# Fitting a nanobody to a histidine phosphatase surface

How do you grip a surface that offers so little side chain to hold? This site, on a histidine phosphatase family protein from Gammaproteobacteria, is largely helical and rich in alanine and glycine, with a few larger hydrophobic residues and acidic groups among them. A binder has to cover the nonpolar patches without burying charges unpaired.

Target sequence: MKHLLIVRHAKSAWSDASLRDFDRPLNKRGEHDAPEMGARLKSRSLVPQQMIASPARRALRTAQLLAAQFDYPVADIEIVDGLYEAGTGDWLALIGALPEALECVLAVGHNPTITELANLLCPAARIDNVPTCGVLHLGYGSTPWCAVAGTRPLEWDFDYPKR

Starting nanobody: QVQLQESGGGLVQAGGSLRLSCAASGYDFSTLTFGWYRQAPGKEREFVAAITSDGGTYYADSVKGRFTISRDNAKNTVYLQMNSLKPEDTAVYYCAAYQFINRIGVYWGQGTQVTVSS

Numbering is sequential along each chain, rather than an antibody scheme. All structures and outcomes here are computed, and none is measured. Each mutant is compared with the working design, the best one so far.

## 1. L32N/G105N/V106F

Should L32N/G105N/V106F be made, recognition of the target is predicted to improve. In CDR3, V106 touches only target A93, whereas F106 also reaches D90 and L94. Position 32 in CDR1 makes no steady contact, and 105 only grazes target A97, before and after. The ring's wider coverage is the likeliest cause, though it is not isolated. All three substitutions carry forward.

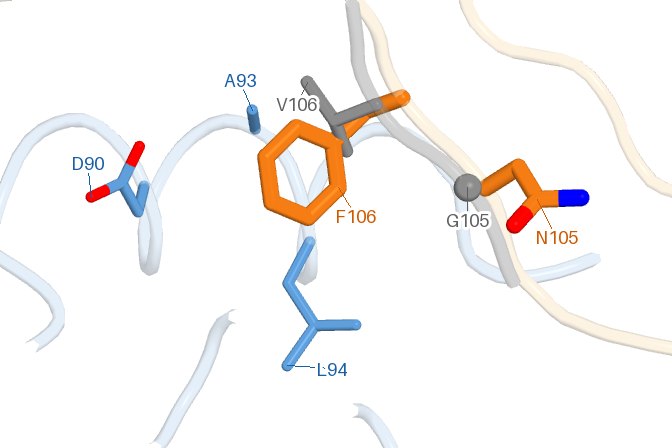
V106F and G105N by target D90, A93 and L94, with old side chains gray, new ones orange and target residues blue. Dashes in these pictures mark polar contacts in a single prediction; the discussion ignores those that don't recur across predictions.

## 2. Y98L/F100Y/I104T

Modelled binding under Y98L/F100Y/I104T is greatly improved. Within CDR3, L98 keeps the tyrosine's contacts with target A93, G96 and A97, and Y100 adds a hydrogen bond to target Q50 while still lying against P99. T104 gives up the isoleucine's contacts, and F106 gains target G82. The loop may settle better overall, but no single substitution can take the credit. This becomes the working design.

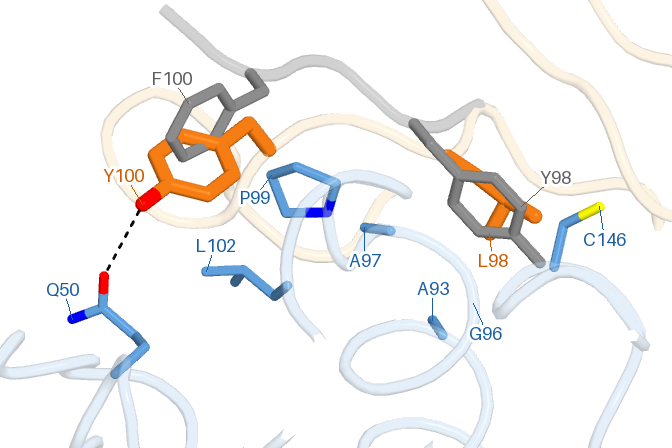
Y98L and F100Y near target Q50, A93, G96, A97 and P99.

## 3. Q99I/Y100M/F106N

For Q99I/Y100M/F106N, the predicted strength of binding shrinks. F106 covers target V80, G82, L83, D90 and L94, while the small, polar N106 only brushes the surface. M100 loses the bond to target Q50, framework W108 loses its hydrogen bond to target D90, and position 99 stays marginal. Losing the ring plausibly contributes, and the mutant is dropped.

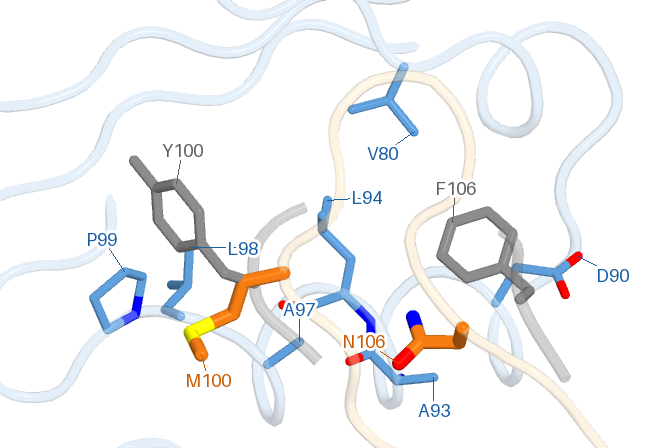
F106N and Y100M near target V80, D90, L94 and P99.

## 4. F106R

Per the model, F106R probably impairs recognition severely. Arginine makes no steady contact, even with acidic target D90 nearby, and the binder's W108 again loses its bond to that residue. This single substitution suggests that the patch needs a nonpolar face, which a flexible, charged chain cannot supply. F106 stays.

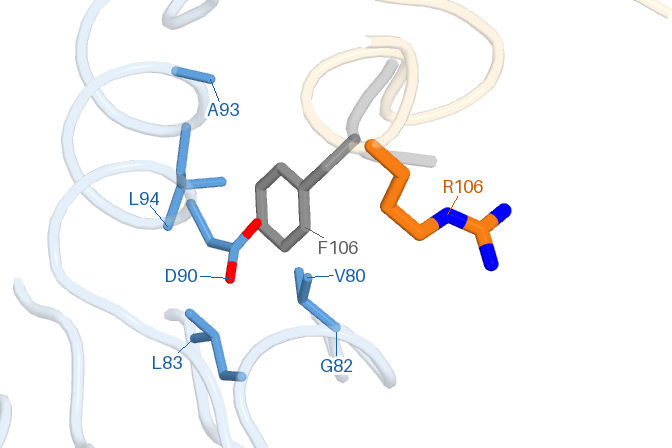
F106R by target V80, G82, L83, D90 and L94.

## 5. Y58N/Y100F/N102S

Y58N/Y100F/N102S is expected to be a much worse binder. In the working design, Y58 of CDR2 rests on target P144, C146 and A147, Y100 bonds to target Q50, and N102 skims target E78. The mutant cannot be placed reliably, so its contacts offer no explanation, and it is set aside.

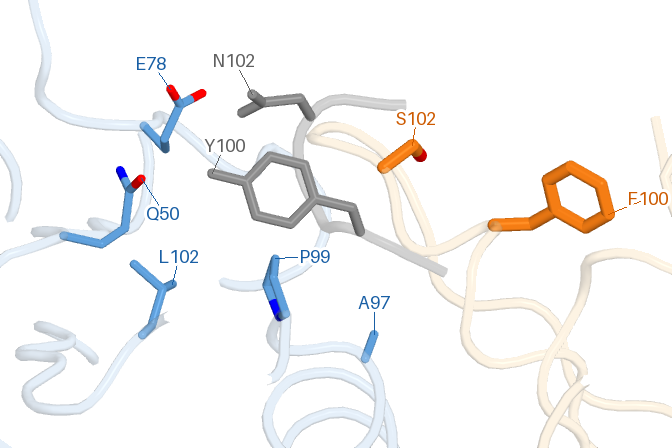
Y100F and N102S laid onto the earlier pose, near target Q50, E78 and P99.

## 6. A50T/T52G/Y58F

With A50T/T52G/Y58F, predicted recognition deteriorates sharply. All three CDR2 positions originally lie near target C146, with A50 packed against it and T52 just in reach. The model finds no dependable arrangement for the mutant. Crowding by threonine, a looser backbone from glycine or the missing tyrosine hydroxyl could each be responsible. None is kept.

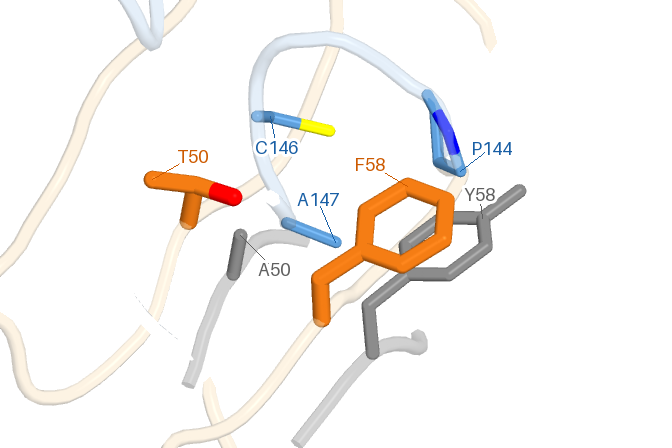
Y58F and A50T by target P144, C146 and A147.

## 7. Y100D

Computed binding under Y100D is improved. Aspartate abandons target Q50 and P99 and makes no steady contact itself. Meanwhile, the binder's I101 gains target A93 and A97, its L98 trades A93 for C146, and its Y58 leaves C146. The benefit seems indirect: a small, water-friendly residue may let CDR3 seat its hydrophobic side chains better. D100 joins the working design.

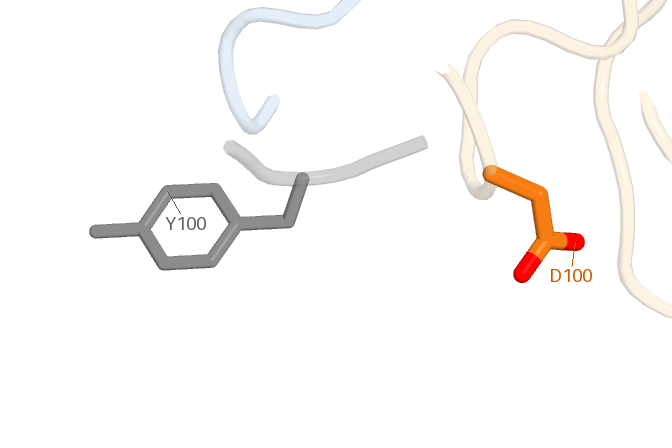
Y100D, with the old binder laid onto the new pose and no target residue close enough to draw.

## 8. Y58F/I101F/F106Y

For Y58F/I101F/F106Y, the expected strength of binding shrinks drastically. The nanobody docks differently: position 58 moves from target P144 and A147 to A93, L94 and A97, F101 loses the isoleucine's contacts, and Y106 lands on target L92. Conservative-looking substitutions can together upset a whole pose. The working design stands.

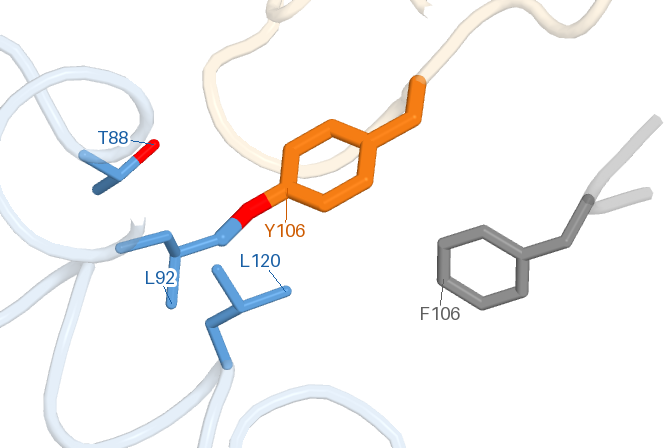
F106Y near target T88, L92 and L120, with the old binder laid onto the new pose.

## 9. Y58L

According to the model, Y58L probably does major harm to recognition. Tyrosine lies against target P144 and A147, whereas the leucine mutant has no trustworthy pose. Aromatic rings stack well on proline, so hydrophobicity alone may be insufficient here. Y58 is retained.

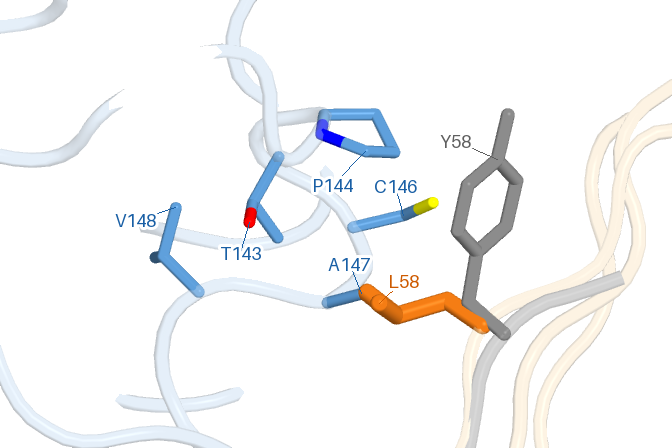
Y58L laid onto the earlier pose, by target P144, C146 and A147.

## 10. N102D/R103S/T104I

N102D/R103S/T104I is predicted to be a worse binder. R103 forms a salt bridge with target E78 and packs on V80 and L94, and both it and T104 make backbone hydrogen bonds to target G82. S103 merely grazes E78, and position 102 stays out of contact. I104 finds new packing, including target I52 and P99, but this apparently fails to repay the lost interactions. The mutant is discarded.

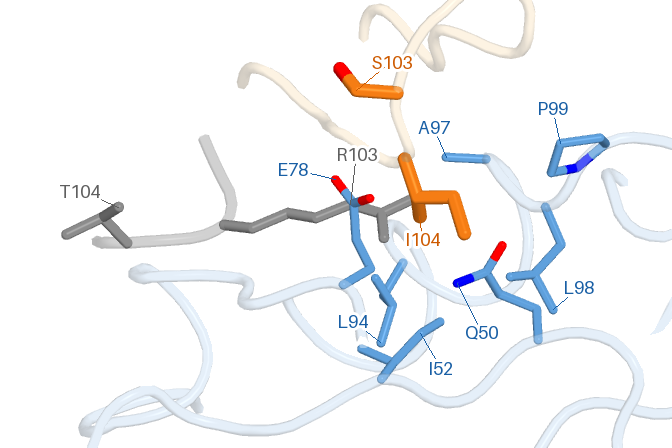
T104I and R103S near target I52, E78, L94 and P99, with the old binder laid onto the new pose.

## 11. L98M

Should L98M be made, modelled recognition deteriorates steeply. The binder's leucine spans target G96, A97 and C146, but methionine keeps only G96, and the binder's I101 also loses A97. Both side chains are nonpolar and similar in size, so leucine's branched shape probably makes the difference. Leucine stays.

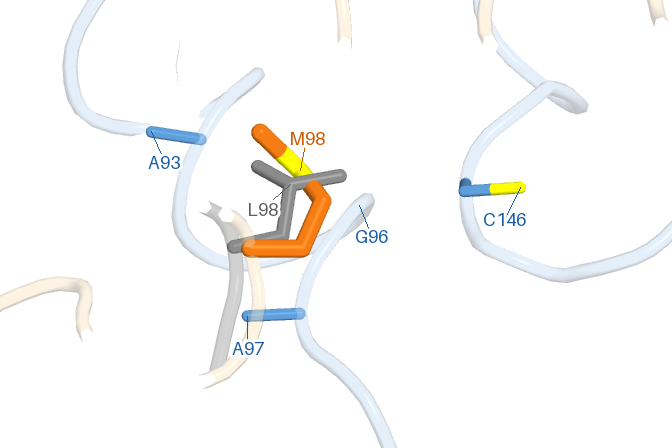
L98M by target G96, A97 and C146.

## 12. Y58V/T104Y/F106N

Predicted binding under Y58V/T104Y/F106N is badly impaired. The mutant removes the rings that cover target P144 and the V80/L94 patch, and adds bulk where the binder's backbone meets target G82. With no credible pose, these effects cannot be separated. Nothing carries forward.

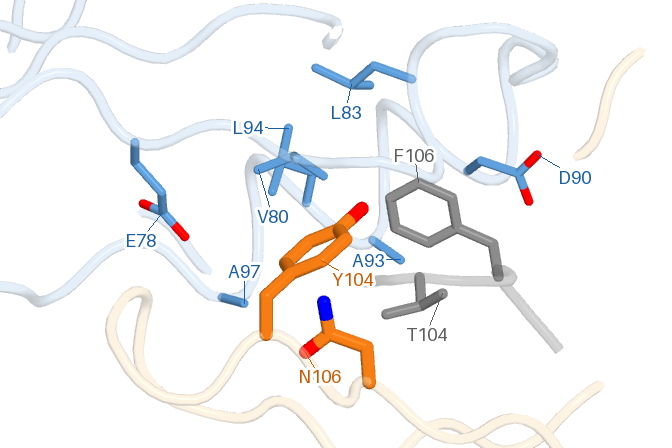
T104Y and F106N laid onto the earlier pose, near target E78, V80, D90 and L94.

## 13. I101R/R103G/T104N

For I101R/R103G/T104N, the computed strength of binding falls a long way. R101 gives up isoleucine's packing on target A93 and A97 and only brushes E78, so it does not replace the salt bridge lost with G103. The backbone bonds from 103 and 104 to target G82 also disappear. Keeping an arginine somewhere in the loop appears not to be enough, and the mutant is dropped.

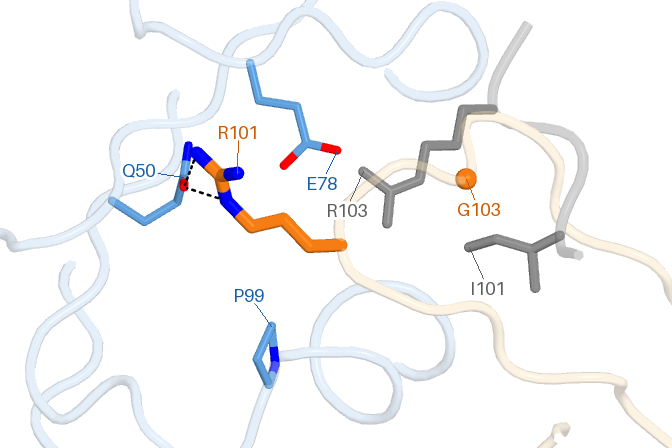
R103G and I101R near target Q50, E78 and P99, with the old binder laid onto the new pose.

## 14. Y58Q/L98V/T104N

The model suggests that Y58Q/L98V/T104N greatly impairs recognition. Glutamine replaces the ring on target P144, valine shortens the side chain reaching target C146, and asparagine alters the stretch bonded to target G82. The mutant's placement is too uncertain to assign blame. The working design is unchanged.

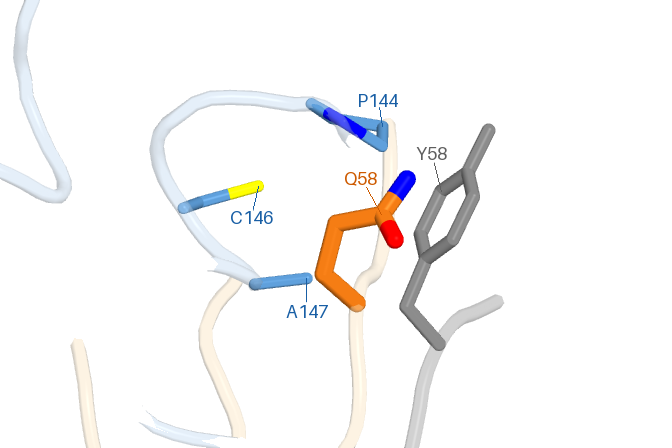
Y58Q by target P144, C146 and A147.

## 15. L98G/I101S/R103P

L98G/I101S/R103P is probably a far worse binder in the model. It strips both hydrophobic side chains from target A97 and removes the charge paired with target E78. Proline also lacks a backbone NH to donate. No reliable pose emerges to test these explanations, and the mutant is set aside.

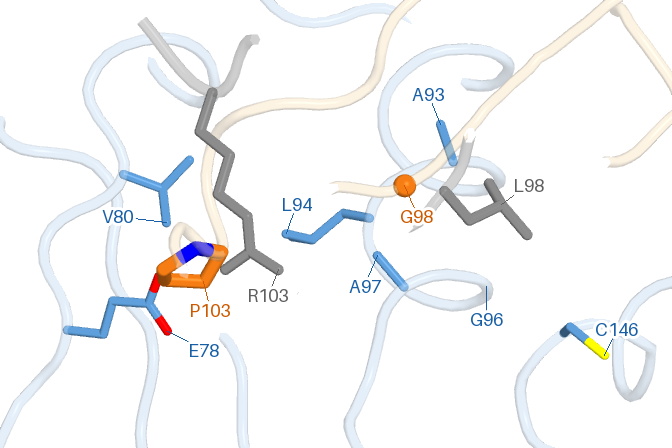
R103P and L98G laid onto the earlier pose, near target E78, V80, G96, A97 and C146.

## 16. Y58P

With Y58P, recognition is expected to deteriorate markedly. Proline still touches target P144 and A147 and adds C146, so the local contacts do not explain the drop. Elsewhere, framework D61 loses its backbone bond to target G150, and the binder's L98 and I101 lose target C146 and A93, respectively. Proline may distort the strand as well as removing the aromatic face. Y58 stays.

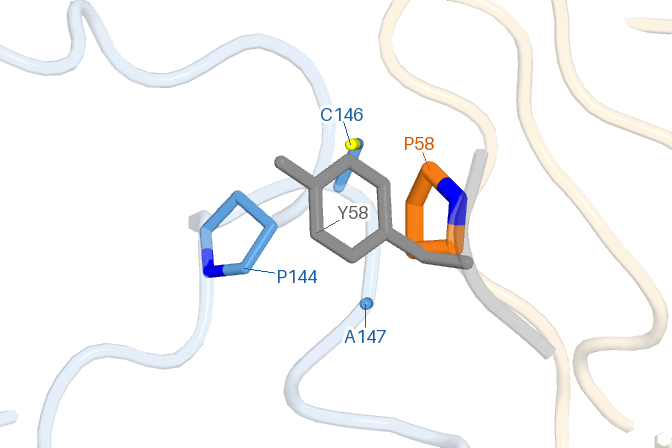
Y58P by target P144, C146 and A147.

## 17. I101A

Modelled binding under I101A is impaired. Alanine no longer reaches target A93 and A97, and the binder's R103 loses its backbone bond to target G82. Isoleucine therefore seems both to cover the helix and to steady the loop. I101 is retained.

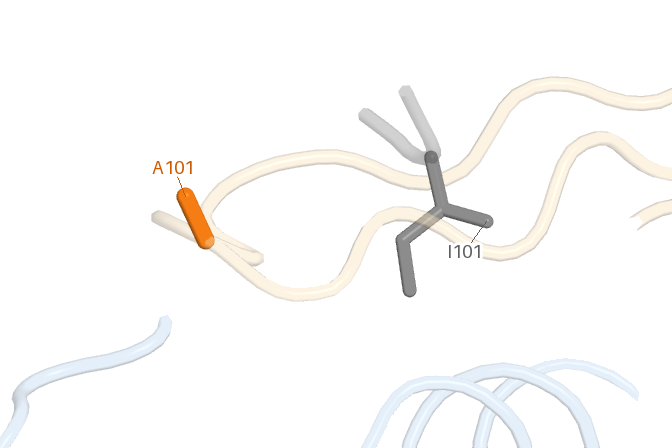
I101A, with the old binder laid onto the new pose and no target residue close enough to draw.

## What this target wants

The best design overall is mutant 7, which carries L32N/Y98L/F100D/I104T/G105N/V106F relative to the start. It is predicted to bind far better, with a confidently modelled interface.

Final nanobody: QVQLQESGGGLVQAGGSLRLSCAASGYDFSTNTFGWYRQAPGKEREFVAAITSDGGTYYADSVKGRFTISRDNAKNTVYLQMNSLKPEDTAVYYCAALQDINRTNFYWGQGTQVTVSS

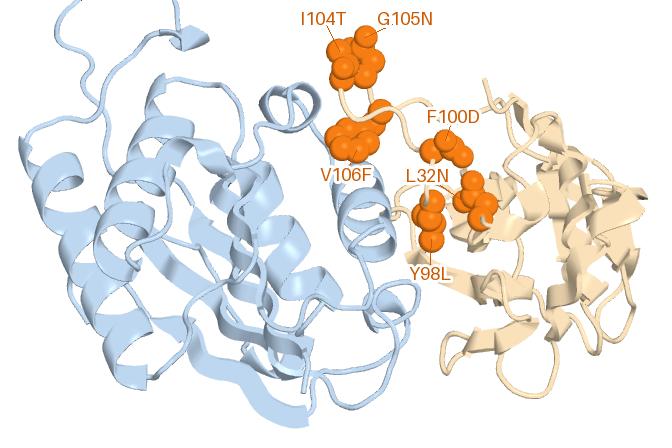
The whole final complex, with the target pale blue, the binder pale orange and side chains that differ from the start as orange spheres.

The predictions favor nonpolar side chains of particular shapes on the binder: phenylalanine at 106 over target V80, G82, L83 and L94, leucine at 98 against target G96, A97 and C146, isoleucine at 101 on target A93 and A97, and tyrosine at 58 on target P144 and A147. Each of these positions has support from a single substitution.

Polar contacts surround this packing. The binder's R103 pairs with target E78, and the backbone at 103 and 104 bonds to target G82, although neither position is tested alone. In the framework, E44, D61 and W108 hydrogen-bond to target T88, G150 and D90, respectively, while F47 covers the target's C146 to G150 stretch. At binder position 100, the model prefers an aspartate without steady contacts to a tyrosine that touches the target.

The predictions argue against replacing Y58, putting arginine at 106, shrinking I101 to alanine or treating methionine as equivalent to leucine at 98. They also caution against gaining a contact at the loop's edge if it costs the packing at its center.